User: A lone tryptophan sits among the strands of a site on a PaaI family thioesterase from Alphaproteobacteria. What does a minibinder need there?

Target: METRHGLPKGDPGFRRDDGGLTERSRHPLIRHAPDPDHPGWWTWDLPDERRYNATIGKLLVRGEGEGRARCRMFPDERQANLGDVVHGGAILTFVDMAMFAGGYAAGAAIGPAVTLDLSAHFLSAARLGAPLDCAVEVLRESRNLAVMRGLVEQEGETVAAWSGTLRKLSRR

Starting binder: GKKFDLDEMAKGKSDKELIMAIFDYLDEMFDDDNVDDPEGQENIAAALSAGSKLIIKAELKEKQ

Co-folded model of the target and the binder:
Amino acid sequence: METRHGLPKGDPGFRRDDGGLTERSRHPLIRHAPDPDHPGWWTWDLPDERRYNATIGKLLVRGEGEGRARCRMFPDERQANLGDVVHGGAILTFVDMAMFAGGYAAGAAIGPAVTLDLSAHFLSAARLGAPLDCAVEVLRESRNLAVMRGLVEQEGETVAAWSGTLRKLSRR
Amino acid sequence: GKKFDLDEMAKGKSDKELIMAIFDYLDEMFDDDNVDDPEGQENIAAALSAGSKLIIKAELKEKQ
């Protein structure tokens, strides 16, 4: 019934076994639970559709070890541009969310943070009706910054290449 | 703050070393609250632009 403030009860799949799991900065509105339809994946989405993050729909995340993670979304018409492929802005929103979800899943101690920089090169279109992935690698984690990069991928194609930097916010 | 000079910083460094040096510089700029200074803002923007370009270049090269 009761959960810890800021951290949902029953978060057993996102643990780092290195003894460094000291900060869990996931926003309490994020649904983060195992997804029975996708074994090995955890949700990182908003069931309440009143925030911009909800425009991405269902979003899954998993750690892949060694500072790496992967996020997955399921594009449909709500993310389509006028040419019936995934909108570039939706891809940027997806990458922005993936930096936070992927950083958490990769074991980074990001905490409260804001997006400082996000750069992307769009290299091919992504179609509706197939899963779309964002690979995340944490390149550097420092006192003020978490620096990340990756690829957005679909069905073996590179949809975008990106880099991003989160600015960690002061706790005191 | 300290002026960002990519050509000078790049001397004697691999691309990976340069990426890390850029983000060391940025870390220092945020340690000193240069975000409120117009010259600091210009230097931060230049460093972010240079760093992101090098990172994406490296990612695409490594995929091959």
């Amino acid at each position: 019934m009761e959960t810890r403030h800021g951290l949902p009860k029953g978060d057993p799949g996102f643990r780092r076994d290195d003894g460094g799991l000291t900060e869990r900065s996931r926003h309490p509105l994020i649904r983060h639970a195992p997804d029975p339809d996708h074994p090995g994946w955890w949700t990182w989405d908003l069931p309440d559709e009143r925030r911009y993050n909800a425009t991405i729909g269902k979003l899954l995340v998993r750690g892949e070890g060694e500072g790496r993670a992967r996020c997955r979304m399921f594009p449909d018409e709500r993310q389509a541009n006028l040419g019936d492929v995934v909108h570039g802005g939706a891809i940027l929103t997806f990458v922005d969310m993936a930096m936070f979800a992927g950083g958490y899943a990769a074991g980074a101690a990001i905490g409260p943070a804001v997006t400082l920089d996000l750069s992307a090169h769009f290299l091919s279109a992504a179609r509706l009706g197939a899963p779309l992935d964002c690979a995340v690698e944490v390149l550097r984690e420092s006192r003020n910054l978490a620096v990340m990069r990756g690829l957005v991928e679909q069905e073996g194609e590179t949809v975008a290449a990106w880099s991003g930097t989160l600015r960690k916010l002061s706790r005191r | 703050g300290k002026k960002f000079d990519l050509d000078e910083m790049a001397k004697g460094k691999s691309d990976k070393e340069l990426i890390m040096a850029i983000f060391d510089y940025l870390d220092e700029m945020f340690d000193d609250d240069n975000v409120d200074d117009p010259e600091g803002q210009e230097n931060i923007a230049a460093a972010l632009s240079a760093g992101s370009k090098l990172i994406i270049k490296a990612e695409l090269k490594e995929k091959q």

Expert: Every structure and binding effect here is computed, with no binder made or assayed. The binder's second helix lies along target R140 to L145, and its third crosses the strands near that tryptophan, W162. Edited residues are always the binder's, and the partners they touch are the target's. Each mutant is built on, and compared with, the running best.

User: What does D27→Y/V35→Y do? D27 forms a salt bridge with R140 and hydrogen bonds with S142 and N144, while V35 grazes R167.

Expert: Predicted affinity decreases, so the starting design stays. Y35 hydrogen-bonds to R167, but Y27 rests on S142 and N144 with only its backbone bond left. Losing the aspartate's polar network probably outweighs the gain.

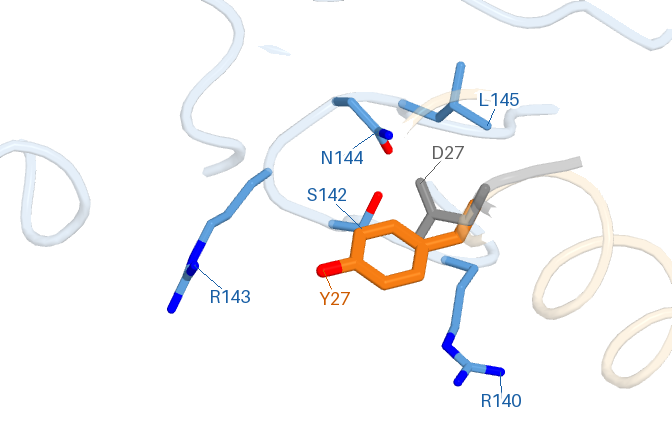
D27→Y near target R140, S142 and N144, with the old side chain gray, the new one orange and target residues blue. Here and below, any dashes link polar atoms that lie close in one sampled model; the text counts only contacts that most of the models share.

User: And A46→K, where the alanine has no lasting contact?

Expert: The predicted effect is positive, and this becomes the running best. K46 has no steady partner either. Binder E59, however, leaves the like-charged target E137 and trades its R149 salt bridge for hydrogen bonds to the G150 and L151 backbone, so the benefit may be indirect.

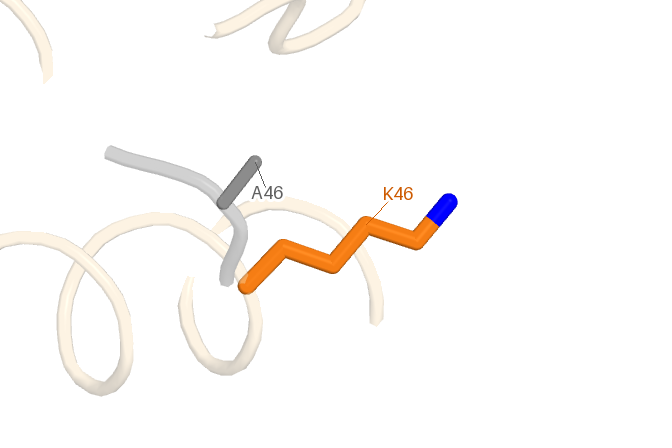
A46→K, with no target residue close enough to draw.

User: F30 nestles against L116, N144, L145 and R167. What about F30→L?

Expert: It is strongly disfavored by the calculation and dropped. No reliable bound arrangement emerges. Leucine may be too small to span a patch that a flat aromatic ring covers.

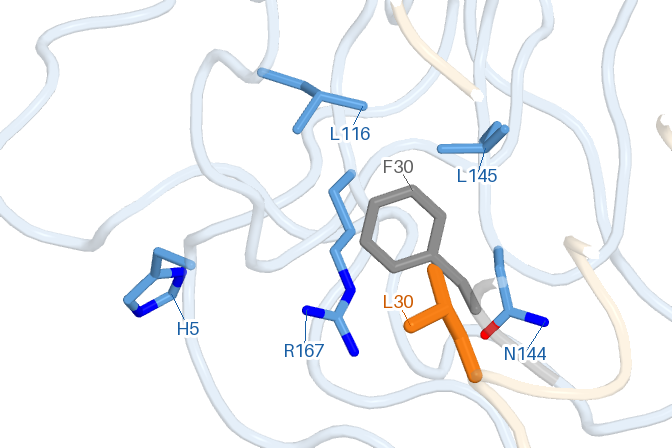
F30→L beside target L116, N144, L145 and R167.

User: How does S52→D/I56→V fare? S52 hydrogen-bonds to S119, and I56 touches S119, H121, W162 and S163.

Expert: Predicted affinity decreases sharply, and neither edit is kept. D52 bonds to S163 but approaches the negative D117, while V56 loses S119 and S163. Repulsion and thinner packing could both contribute.

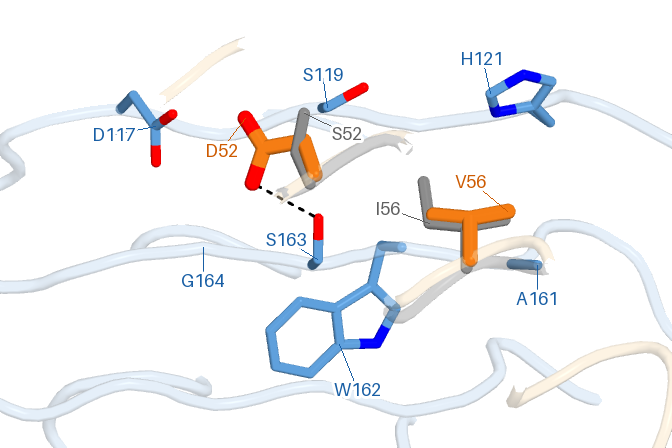
S52→D/I56→V with target D117, S119, H121 and W162.

User: L48 lies against L116 and D117. What happens with L48→Q?

Expert: It is predicted to impair binding, so leucine stays. Q48 keeps both neighbors, and binder S52 switches its hydrogen bond from target S119 to D117. A polar amide probably suits the greasy L116 less well.

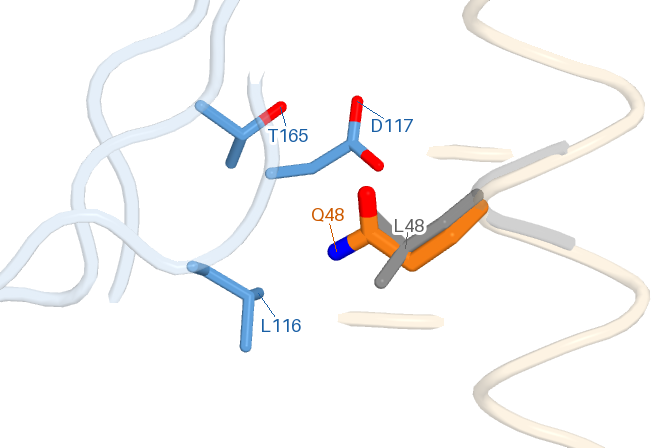
L48→Q near target L116, D117 and T165.

User: Consider D27→E/L60→D/E62→M/K63→L. In the running best, D27 engages S142, R143 and N144, L60 touches A161, E62 pairs with R149, and K63 hydrogen-bonds to T158.

Expert: The predicted effect is strongly negative, and nothing carries forward. E27 still bonds to the loop, D60 bonds to H121, and L63 meets L151 and T158, but the R143 and R149 salt bridges vanish. Those losses may matter, though no edit is isolated.

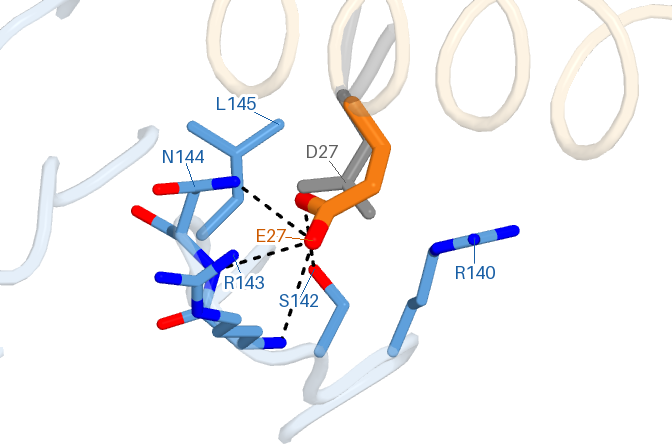
D27→E beside target S142, R143 and N144.

User: What of I44→H/L48→K? I44 has no regular partner, and L48 covers L116 and D117.

Expert: The calculation heavily disfavors the pair, which is discarded. The binder cannot be placed with confidence. Charge beside L116 may be costly, echoing the glutamine result, but H44 could also disturb the binder's fold.

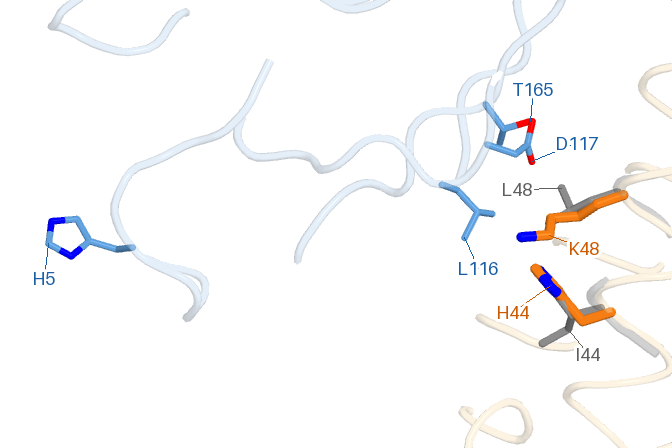
I44→H/L48→K with target L116, D117 and T165.

User: And F30→Y/I44→L? F30 sits on L116, N144, L145 and R167, while I44 holds nothing steadily.

Expert: Predicted affinity decreases greatly, leaving the running best unchanged. There is no dependable pose to explain why, and the added hydroxyl cannot be separated from the change at 44.

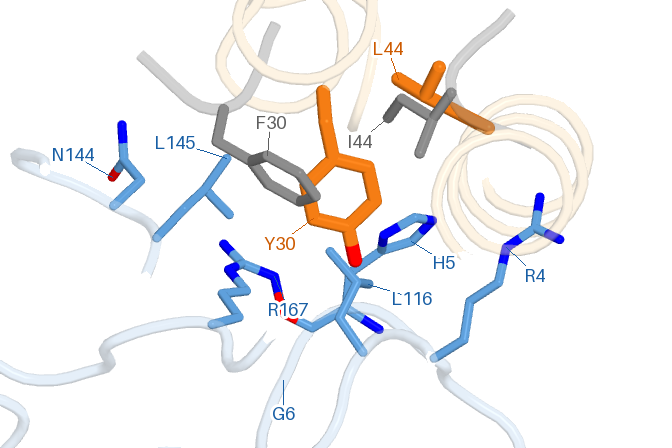
F30→Y/I44→L laid onto the earlier design's pose, near target L116, N144, L145 and R167.

User: How about I56→V/E59→M? I56 contacts S119, H121, W162 and S163, and E59 lies along R149 while bonding to the G150 and L151 backbone.

Expert: The predicted effect is negative, so both are dropped. M59 reaches A161 but cannot make those hydrogen bonds, and V56 again loses S119 and S163. Both valine mutants fare worse, suggesting that isoleucine's extra carbon helps, though valine never appears alone.

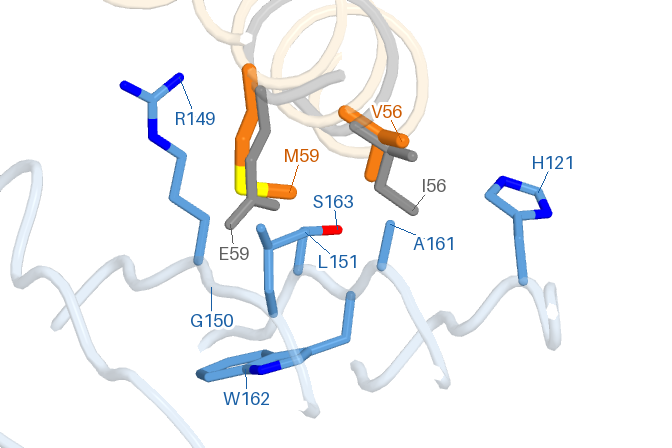
I56→V/E59→M with target H121, G150, L151 and W162.

User: G40 lacks a stable contact, and K63 hydrogen-bonds to T158. What does G40→A/K63→I give?

Expert: It is predicted to improve binding, and both edits join K46 in the running best. I63 packs against L151 and T158, while binder F23 gains target E141, S142 and L145. A40 finds no partner but may steady its helix, so either edit could be responsible.

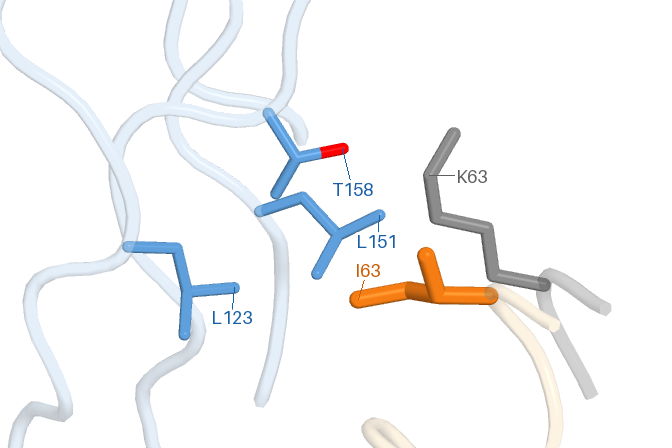
K63→I near target L123, L151 and T158.

User: What about G51→Q/I63→K? G51 has no consistent contact, and I63 rests on L151 and T158.

Expert: Predicted affinity is essentially unchanged, and the running best stands. Q51 brushes V147 and T165, and K63 keeps both neighbors. Lysine's hydrocarbon stem may substitute for isoleucine, or the edits may offset each other.

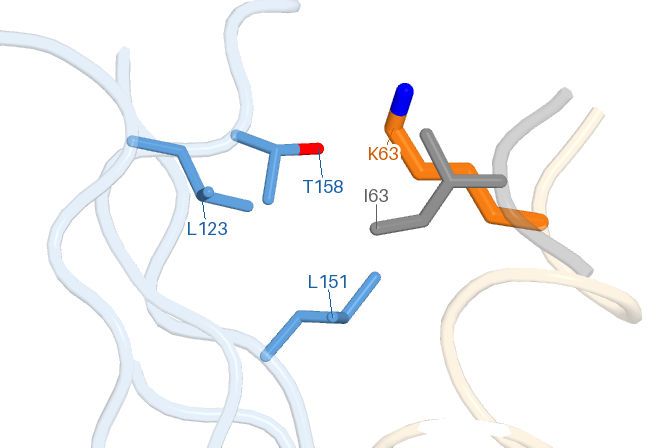
I63→K near target L123, L151 and T158.

User: L26 only skims L145. What follows from L26→Y?

Expert: The predicted effect is large and negative, so L26 remains. Y26 settles against L145, but binder F23 loses target A146, and binder D27 loses its backbone bond to target N144. The bulky ring may displace its neighbors.

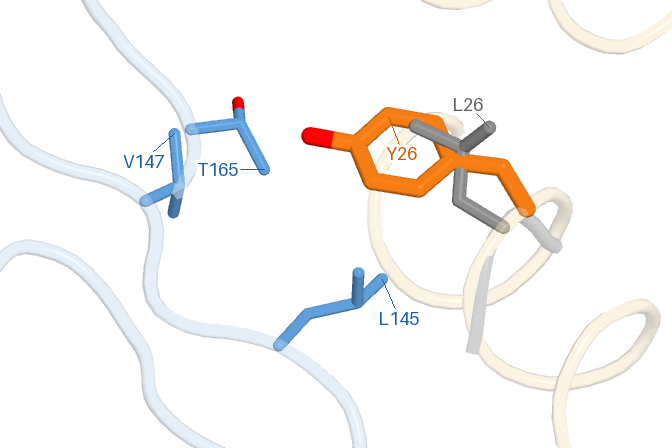
L26→Y beside target L145, V147 and T165.

User: And I55→M, where isoleucine fits against L139, R149 and S163?

Expert: It is predicted to impair binding severely and is not kept. M55 exchanges R149 for V147, while binder M20 and F23 lose some packing. The site seems to prefer a compact, branched hydrophobe to a flexible one.

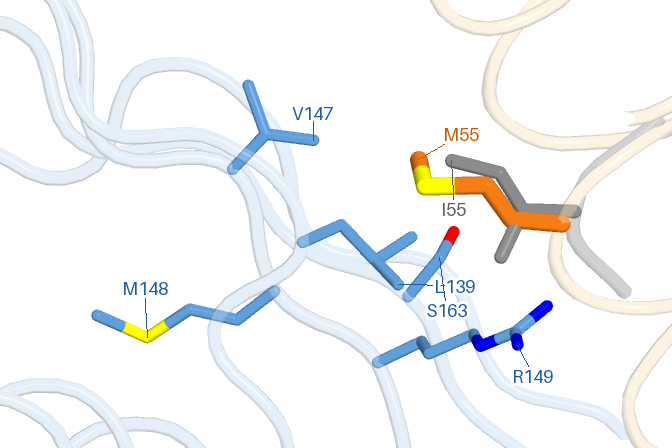
I55→M among target L139, V147, R149 and S163.

User: Take F30→Y/N34→G/D37→E/G51→Q. Only F30 has steady partners, namely L116, N144, L145 and R167.

Expert: This mutant is favored by the calculation and becomes the running best. Y30 keeps those partners, Q51 lightly meets V147 and T165, and binder L60 replaces I56 against target H121. These contacts do not explain the gain. Tyrosine is evidently acceptable here, so its earlier showing may reflect I44→L or the different binder loop.

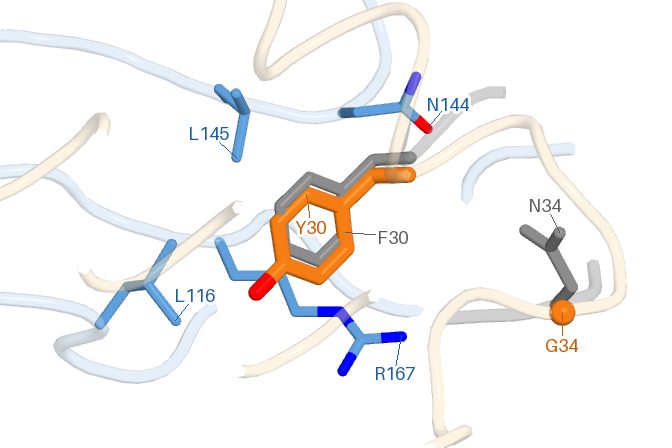
F30→Y/N34→G with target L116, N144, L145 and R167.

User: What does K2→P/Y30→F/Q51→L/E59→D do? K2 has no fixed partner, Y30 and Q51 sit as just described, and E59 bonds to the G150 and W162 backbone.

Expert: Predicted affinity decreases steeply, and the set is rejected. No trustworthy complex results. Phenylalanine serves at 30 in earlier designs, so suspicion falls elsewhere, perhaps on an aspartate too short to reach the target backbone.

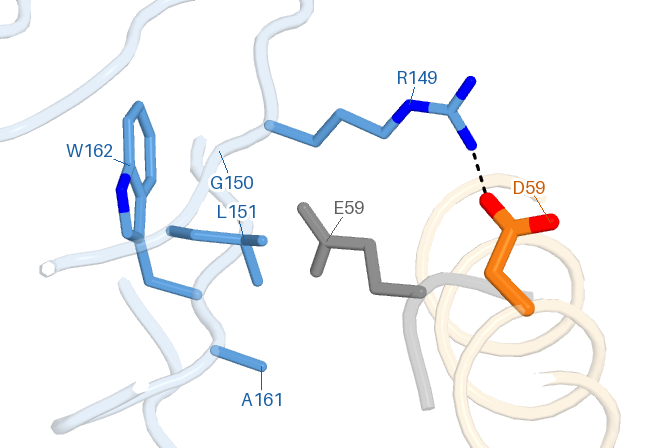
E59→D near target R149, G150, L151 and W162.

User: And D24→Y/S52→T/I55→S/E62→D? D24 pairs with R140 and E62 with R149, S52 grazes D117, S119 and S163, and I55 contacts L139, R149 and S163.

Expert: The calculation strongly disfavors it, so none is retained. Its placement is uncertain. Removing a salt bridge and a hydrophobic anchor together is a plausible cause.

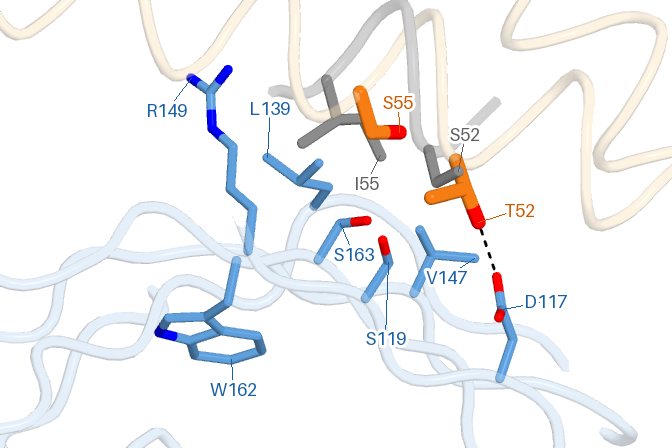
S52→T/I55→S with target S119, L139, R149 and S163.

User: M20 leans on L139 and R140, and F23 spreads over R140 to S142 and L145 to V147. How does M20→D/F23→N do?

Expert: It is predicted to impair binding and is set aside. D20 gains a salt bridge with R140 and N23 a hydrogen bond with S142, but N23 packs only against R140 and V147. The polar links apparently cannot replace broad nonpolar coverage.

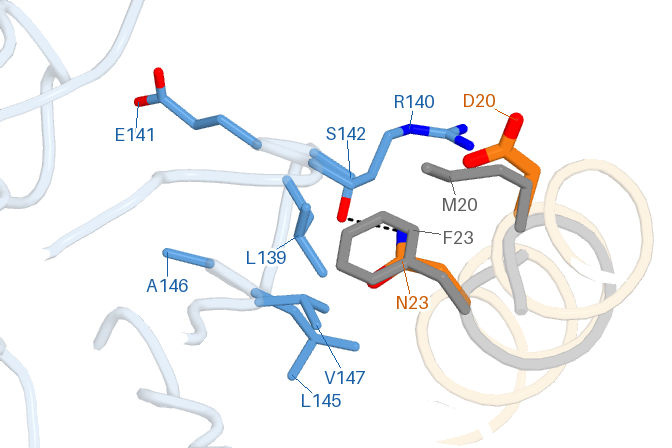
M20→D/F23→N beside target L139, R140, S142 and V147.

User: What about D31→N/I63→H? D31 hydrogen-bonds to N144, and I63 touches L151 and T158.

Expert: Predicted affinity decreases, and the running best holds. N31 keeps its bond, H63 loses T158, and binder E59 swaps its bonds to the target backbone for an R149 salt bridge. Either that rearrangement or the lost charge at 31 could be the cost.

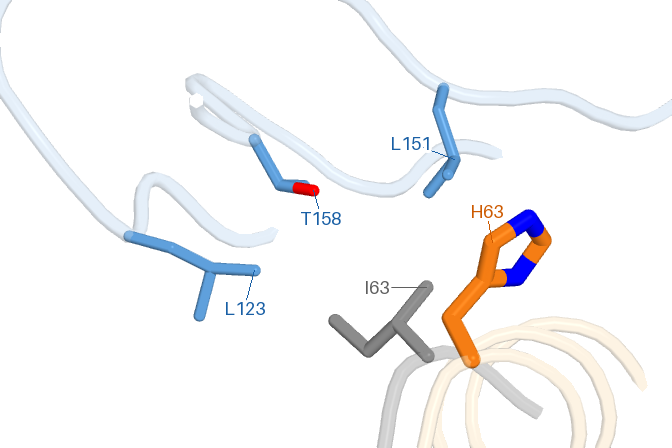
I63→H near target L123, L151 and T158.

User: And F23→H/L26→F/L48→F/A58→Y? F23 covers its patch between R140 and V147, L48 meets L116 and D117, L26 skims L145, and A58 just reaches R149.

Expert: The predicted effect is strongly negative, and the edits are dropped. The rings at 26, 48 and 58 add packing and H23 bonds to S142, but binder D27 loses its hydrogen bonds to target N144. As with Y26, added bulk may disturb the fit at that loop.

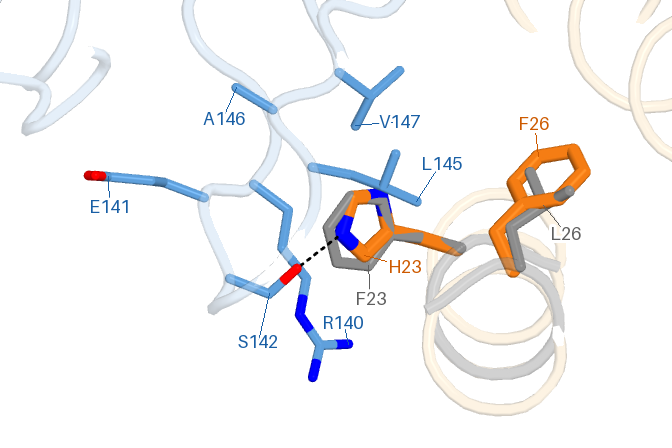
F23→H/L26→F with target R140, S142, L145 and V147.

User: Which design is best overall, and what does this target want?

Expert: The best carries F30→Y/N34→G/D37→E/G40→A/A46→K/G51→Q/K63→I. It has a confidently modelled interface and is predicted to bind far better than the start.

Final binder: GKKFDLDEMAKGKSDKELIMAIFDYLDEMYDDDGVDEPEAQENIAKALSAQSKLIIKAELKEIQ

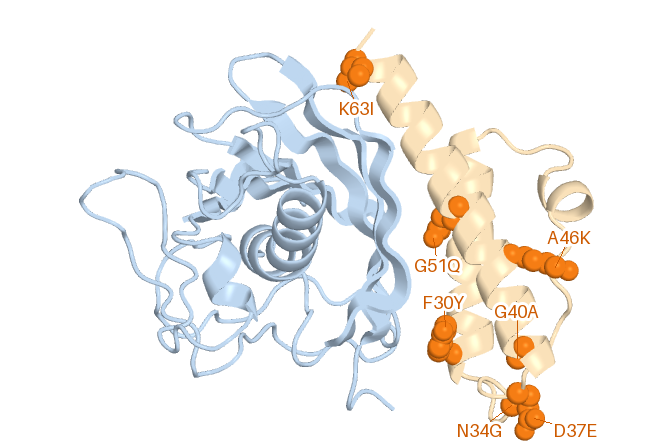
The final complex, with the target pale blue, the binder pale orange and side chains that differ from the start as orange spheres.

On the binder's second helix, the predictions favor M20 against target L139 and R140, phenylalanine at 23 over the V147 patch, and an aromatic ring at 30 between target L116 and R167. Short acids supply the polar contacts, with D24 pairing with target R140, and D27 and D31 bonding to the loop around target N144.

On the third helix, they favor leucine at 48 against target L116, and isoleucines at 55 and 56 against target L139 and W162. Glutamate at 59 reaches the target backbone, and glutamate at 62 pairs with target R149. Binder L60 and I63 extend the packing, although lysine may also serve at 63. Every improvement includes edits without steady target contact, so such positions deserve attention too.

The predictions argue against polar side chains at 48, leucine at 30, methionine at 55 and bulky rings at 26. Less certainly, since the edits come in combination, they discourage shortening 56 or 59, placing an acid beside target D117, and replacing binder F23 or D27.